# Nanobody design against a KTSC domain-containing protein

The target was a KTSC domain-containing protein from Alphaproteobacteria, possibly a single domain of it.

Target sequence: MVRLNSSAIWRAEYDAEERLLHLWFAGDDKPYGYRDVPEEVFDDLCAAESQGRYFAAHIRDRYEVIPPP

Starting nanobody (VHH), numbered sequentially along the chain: QVQLVESGGGLVQAGGSLRLSCAASGSSLILLRMGWYRQAPGKQRELVAVIWVSGSTKYADSVEGRSTISSDNAKNTVYLQLSSLKPEDTAVYYCNARYRSRGNPAERYDYWGQGTQVTVSS

Computed backbone of the complex, before any changes:
């Protein structure tokens, strides 16, 4: 089993009213949704040196996930 | 300690266009996002558009499709292009920049410009 650069993110969108984060990972054209994400987390994701490493450390397995449609 | 300098406001006829600029002074803080808000007389200040340092953007519904926010990261400058202007767009437009501390990531700061008047005549 390999966990490669699947955490490479090429697009991120955030809805502050719904506290809903959408992330598009390399190789995918449909996003994963993450519920109840604070705006501060989105701010920090955007400013991170590596968005993929930030995701792995601070987002993965910490929020309810909505699989791609 | 961050200063925001806005420019580009003024009087324009309905259907016209404007380009707003905002430059942030240098800082040891970490820039997270910049954007534009506006306040018309008797109304609450509302979001117009924001851009994160990643390039992610958000627009208010009222300007979606006729506005474009962009940034020049090397100059700490954000631009807002408004087109197809309506009298309802008349407001004071404020530049906003959000930062966080390098030493304490929980410390966050919002800075605001003094505002620039945009007036759209019918």
């Amino acid at each position: 089993m390999v966990r490669l650069n699947s955490s490479a993110i090429w697009r991120a969108e955030y809805d502050a009213e719904e506290r809903l984060l959408h992330l598009w990972f390399a190789g995918d054209d449909k996003p994963y949704g993450y519920r109840d994400v604070p705006e501060e987390v989105f701010d920090d994701l955007c400013a991170a040196e590596s968005q993929g490493r930030y995701f792995a450390a601070h987002i993965r397995d910490r929020y309810e996930v909505i699989p791609p449609p | 300690q961050v200063q925001l300098v806005e420019s580009g406001g003024g009087l324009v006829q309905a259907g016209g266009s404007l380009r707003l600029s905002c430059a942030a002074s240098g800082s040891s803080l970490i820039l997270l996002r910049m954007g534009w808000y506006r306040q018309a007389p008797g109304k609450q200040r509302e979001l117009v558009a924001v851009i994160w340092v990643s390039g992610s953007t958000k627009y208010a519904d009222s300007v979606e499709g006729r506005s474009t926010i962009s940034s020049d990261n090397a100059k700490n400058t954000v631009y807002l292009q408004l087109s197809s202007l309506k009298p309802e767009d008349t407001a004071v437009y404020y530049c906003n920049a959000r930062y966080r501390s390098r030493g304490n990531p929980a410390e966050r700061y919002d800075y605001w410009g003094q505002g620039t008047q945009v007036t759209v005549s019918s």

All structures and binding effects here were predicted by computation, and none was measured.

## 1. S56K

S56K, in the nanobody's CDR2, was predicted to impair binding. Serine had hydrogen-bonded to the backbone of target A12, whereas lysine only grazed target C46 and Q51. Neighboring contacts also rearranged: binder R33 switched its salt bridge from target E39 to D43, and binder L32 left D43. The long, charged side chain probably fitted this spot poorly. The starting design remained the current lead.

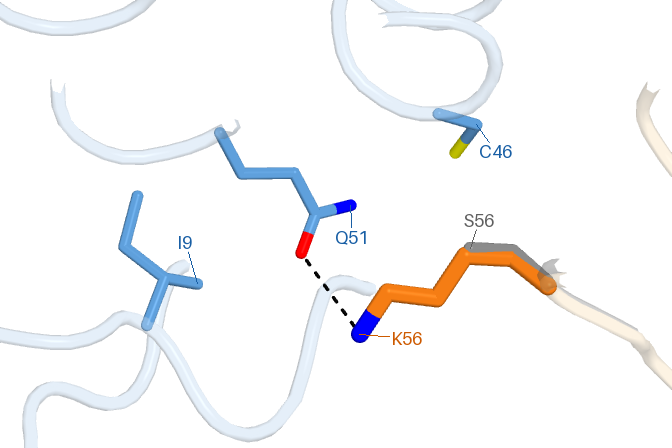
S56K near target I9, C46 and Q51, with the old binder laid onto the new pose, the old side chain gray, the new one orange and target residues blue. In every panel, a dashed line is a polar contact in that particular model; the description keeps to bonds found in a majority of the models.

## 2. S54F

The calculation strongly disfavored S54F, also in CDR2. Serine had rested against target C46, but phenylalanine could not be placed reliably. An aromatic ring may have been too bulky this close to the target helix. The mutation was dropped.

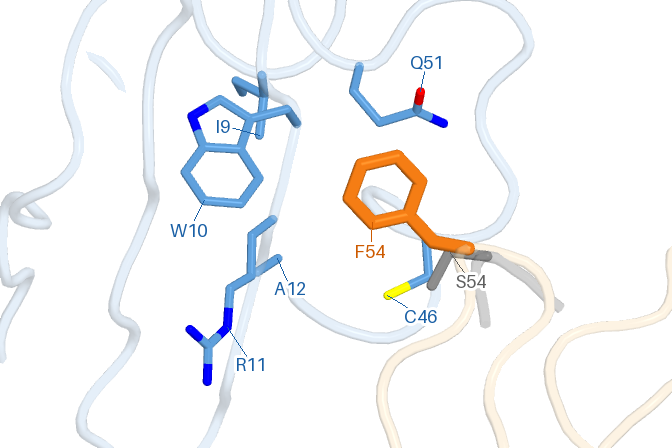
S54F with target I9, W10, R11, A12, C46 and Q51.

## 3. S54G

S54G was predicted to improve binding. The nanobody shifted on the target, and the serine's contact with C46 gave way to a hydrogen bond from the glycine backbone to target N5. Binder W52 gained contacts with target V2 and A47, and binder S56 exchanged its bond to A12 for packing against L4. The L32 contact with target D43 and the R33 salt bridge to E39 were lost.

Removing the side chain seemed to let CDR2 settle against the target's N-terminal loop. This variant became the current lead.

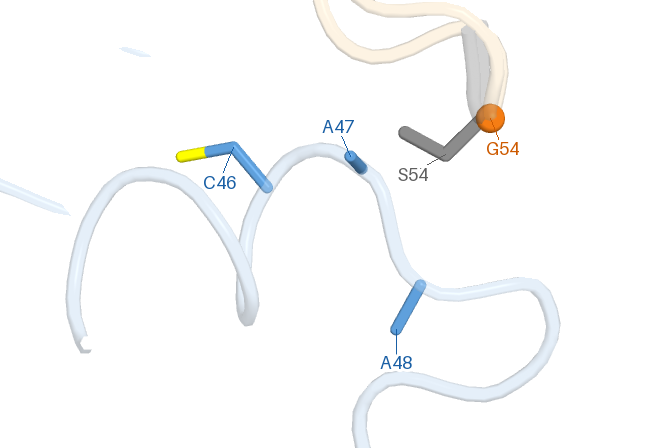
S54G beside target C46, A47 and A48, with the old binder laid onto the new pose.

## 4. G55S

Predicted binding was greatly impaired by G55S. This CDR2 glycine had made only a glancing contact with target N5, and with serine the pose became uncertain. Glycine can adopt backbone angles that strain other residues, so the turn may have depended on it. G55 was kept.

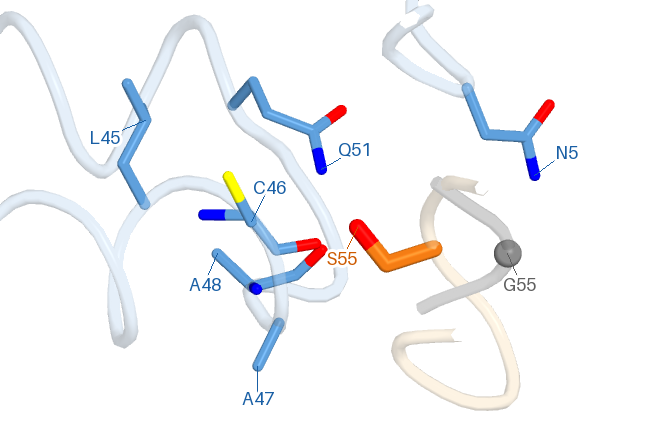
G55S laid onto the earlier design's pose, near target N5, C46, A47 and Q51.

## 5. R108K

R108K, in CDR3, was disfavored by the calculation. Arginine had formed salt bridges with target D43 and D44, lain along E40 and hydrogen-bonded to its backbone. Lysine retained only the packing against E40. Positive charge alone was apparently insufficient, perhaps because arginine's broad guanidinium group can reach several acceptors at once. Arginine stayed.

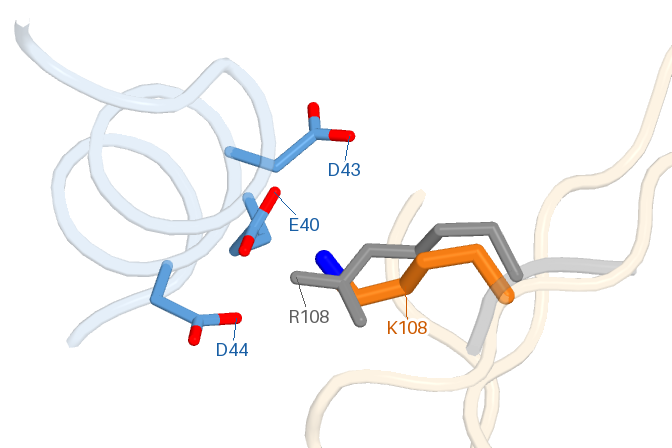
R108K facing target E40, D43 and D44.

## 6. R33N

R33N, in CDR1, was predicted to impair binding severely. Arginine only brushed target D43 in the current lead, yet the asparagine variant had no dependable pose. That faint contact did not explain so large an effect, although losing a positive charge near an acidic helix may have contributed. The mutation was discarded.

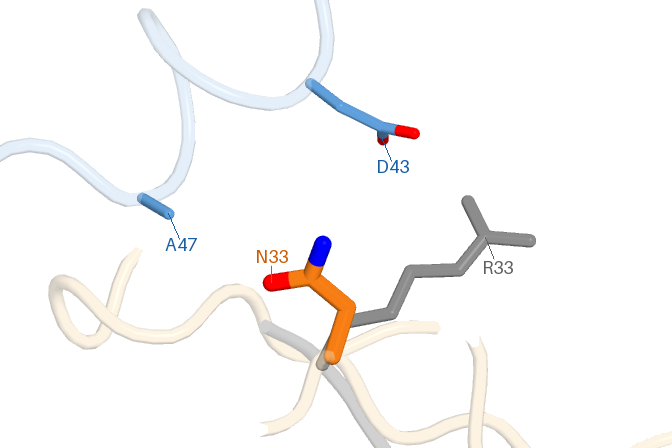
R33N laid onto the earlier design's pose, with target D43 and A47.

## 7. R33S

The calculation strongly disfavored R33S as well. The light contact with target D43 again gave way to an uncertain pose. Both replacements were shorter and neutral, which suggested a need for arginine's charge or reach without distinguishing between them. R33 was retained.

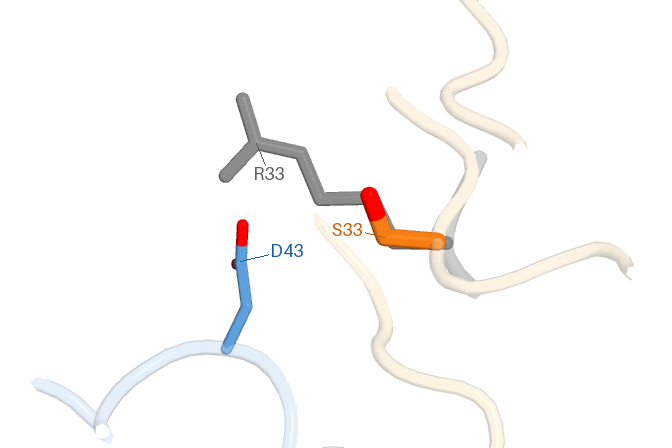
R33S laid onto the earlier design's pose, opposite target D43.

## 8. G55A

G55A brought a large predicted impairment of binding. As with serine, the complex could not be modelled with confidence. Glycine's slight contact with target N5 offered little to lose, so the likelier cause was that even a methyl group crowded the site or strained the turn. The current lead was unchanged.

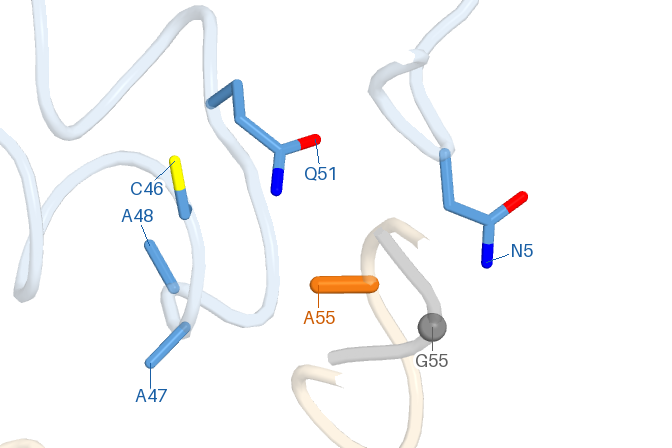
G55A laid onto the earlier design's pose, near target N5, C46, A47 and Q51.

## 9. T57Y

The calculation favored T57Y in CDR2. Tyrosine preserved threonine's backbone-to-backbone hydrogen bond with target R3 and added packing against that residue. Next door, binder S56 gained a hydrogen bond to target Q51. A flat aromatic ring suits arginine's long side chain and guanidinium group, which plausibly accounted for the gain. T57Y joined S54G in the current lead.

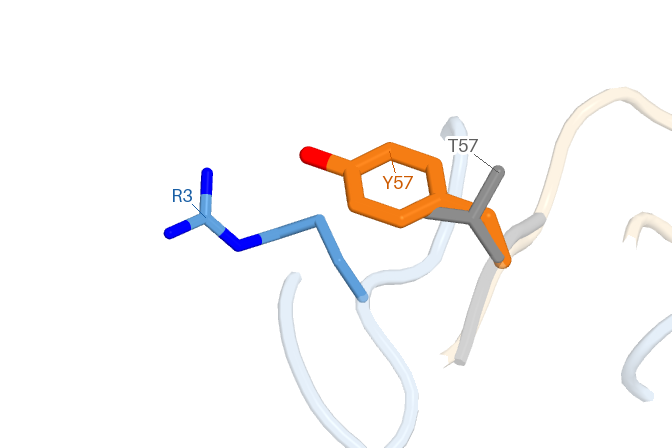
T57Y alongside target R3.

## 10. A106F

A106F, in CDR3, left predicted binding essentially unchanged. Alanine had scarcely reached target E40, while phenylalanine lay against it. The added contact may have been worth little because a charged glutamate is a poor partner for a nonpolar ring. It was not carried forward.

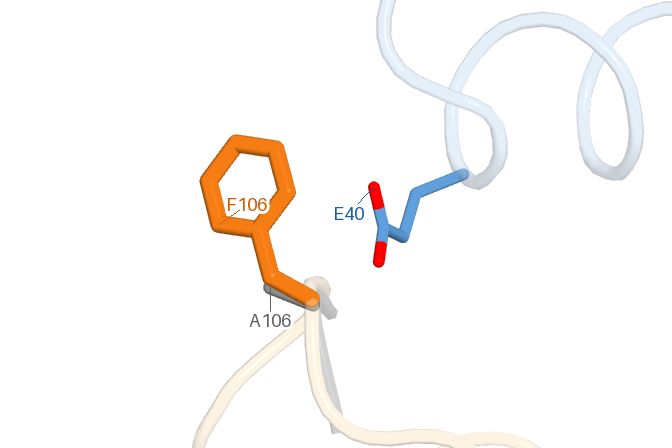
A106F next to target E40.

## 11. S56A

S56A was predicted to improve binding. Serine had hydrogen-bonded to target Q51 and to the backbones of N5 and C46. Alanine gave these up but stayed nestled against L4 and C46. Meanwhile, the backbone bond of binder G54 moved from target N5 to the backbone of A47.

Burying a hydroxyl costs it its bonds to water, so the serine's interactions may have brought little net benefit. Taken with S56K, the result suggested a small, nonpolar site. S56A was added to the current lead.

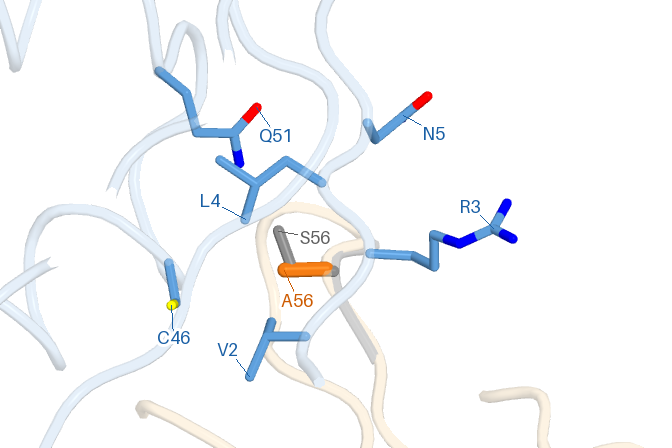
S56A among target V2, R3, L4, N5, C46 and Q51.

## 12. G54E

G54E was heavily disfavored by the calculation. Glycine's backbone bond to target A47 disappeared, and glutamate found no consistent partner on the target. Like phenylalanine, it was probably too large, and its charge may also have been unwelcome near the acidic helix. The mutation was set aside.

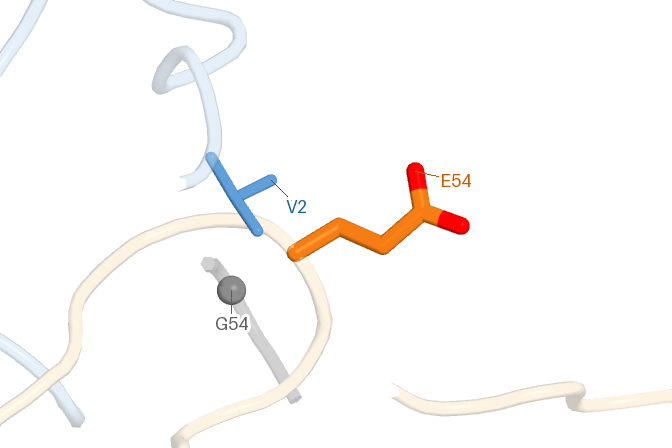
G54E with target V2, the old binder laid onto the new pose.

## 13. K58R

K58R made no appreciable difference to predicted binding. Both residues at this CDR2 position lay against target M1 and V2. The contact presumably relied on the hydrocarbon stretch that the two side chains share. Lysine was kept.

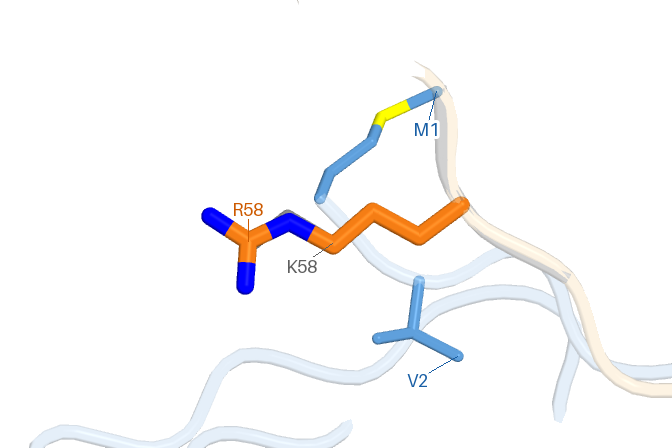
K58R against target M1 and V2.

## 14. R98E

Reversing a CDR3 charge with R98E was predicted to impair binding sharply. Arginine's salt bridges to target E39 and D43 were replaced by a negative charge close to D43. Binder G54 also lost its backbone bond to target A47. Turning attraction into repulsion was the likely cause, and R98 stayed.

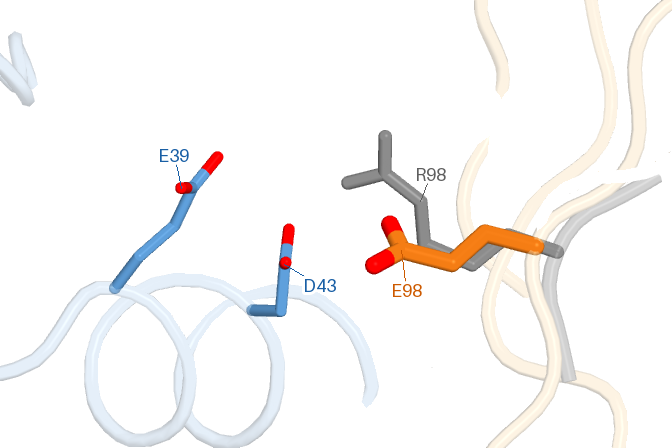
R98E facing target E39 and D43.

## 15. G54S

G54S, which restored the starting residue, was favored by the calculation. Glycine had bonded to the backbone of target A47. Serine instead sat against A47, hydrogen-bonded to Q51 and the backbone of C46, and reached N5 through its own backbone.

Glycine had been preferred in variant 3, but the binder had since shifted and acquired Y57 and A56. Serine may now have been able to use the polar partners that S56A had freed. The better small residue thus appeared to depend on its neighbors. This variant became the current lead.

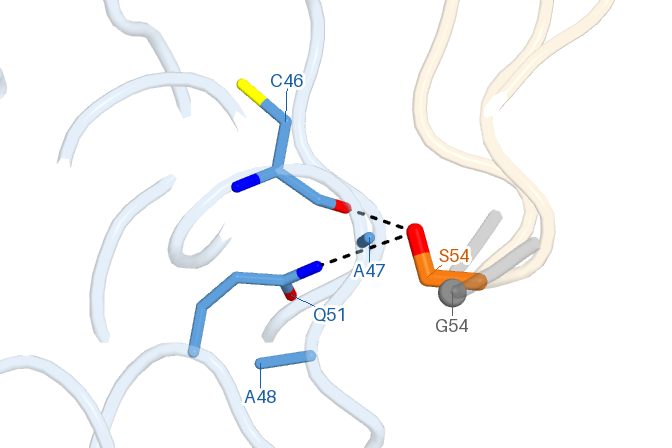
G54S beside target C46, A47, A48 and Q51.

## 16. V53I

The calculation was indifferent to V53I in CDR2. Valine and isoleucine both rested on target A47, and the extra carbon found no new partner. Valine was retained.

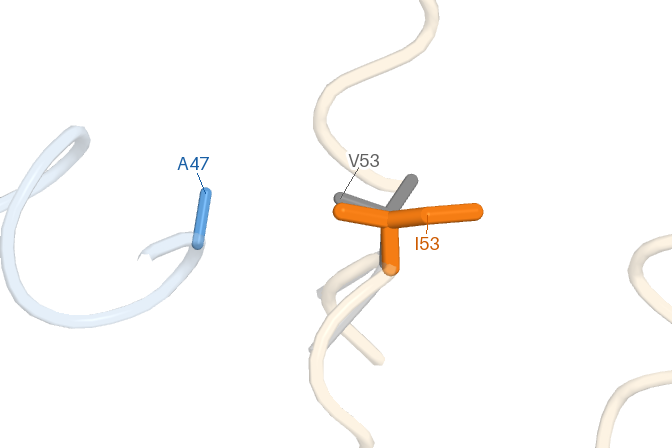
V53I against target A47.

## 17. Y57F

With Y57F, predicted binding stayed about the same. Phenylalanine kept both the backbone hydrogen bond and the packing with target R3. This suggested that the ring, rather than the hydroxyl, lay behind the earlier gain from T57Y. Tyrosine remained.

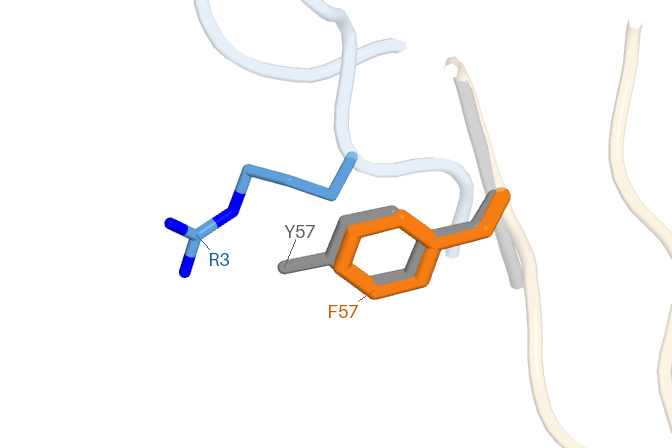
Y57F alongside target R3.

## Resulting design

The best design overall was variant 15. With position 54 back to serine, it differed from the start only by S56A/T57Y. It was predicted to bind far better than the starting nanobody, and its interface was modelled with confidence.

Final sequence: QVQLVESGGGLVQAGGSLRLSCAASGSSLILLRMGWYRQAPGKQRELVAVIWVSGAYKYADSVEGRSTISSDNAKNTVYLQLSSLKPEDTAVYYCNARYRSRGNPAERYDYWGQGTQVTVSS

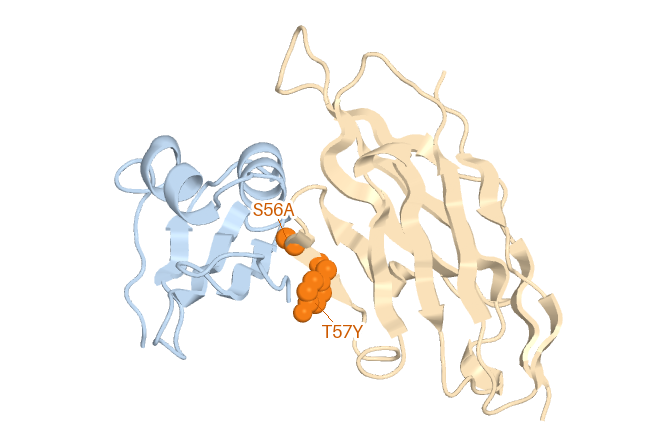
The whole final complex, with the target pale blue, the binder pale orange and the side chains that differ from the start as orange spheres.

## What the predictions favored

At the target's acidic helix, the predictions favored arginines on the binder. In the final model, R33 and R98 paired with target D43, while R108 engaged E40 and D44. Short neutral residues at 33, an acid at 98 and even lysine at 108 were disfavored.

CDR2 carried most of the remaining interface. Binder W52 contacted target V2, F42, C46 and A47 and hydrogen-bonded to D43, though it was never varied. Binder L32 and V53 covered target A47, with isoleucine an equal alternative at 53. Along the target's N-terminal loop, the calculation preferred an aromatic ring at binder position 57 against R3 and accepted lysine or arginine at 58 against M1 and V2.

The turn between these contacts was predicted to need small residues: glycine at 55, alanine at 56 against target L4 and C46, and serine at 54 once A56 and Y57 were present. The predictions argued against bulky or acidic residues at 54, even a small side chain at 55, and lysine at 56. Extra bulk at 106 brought no predicted benefit.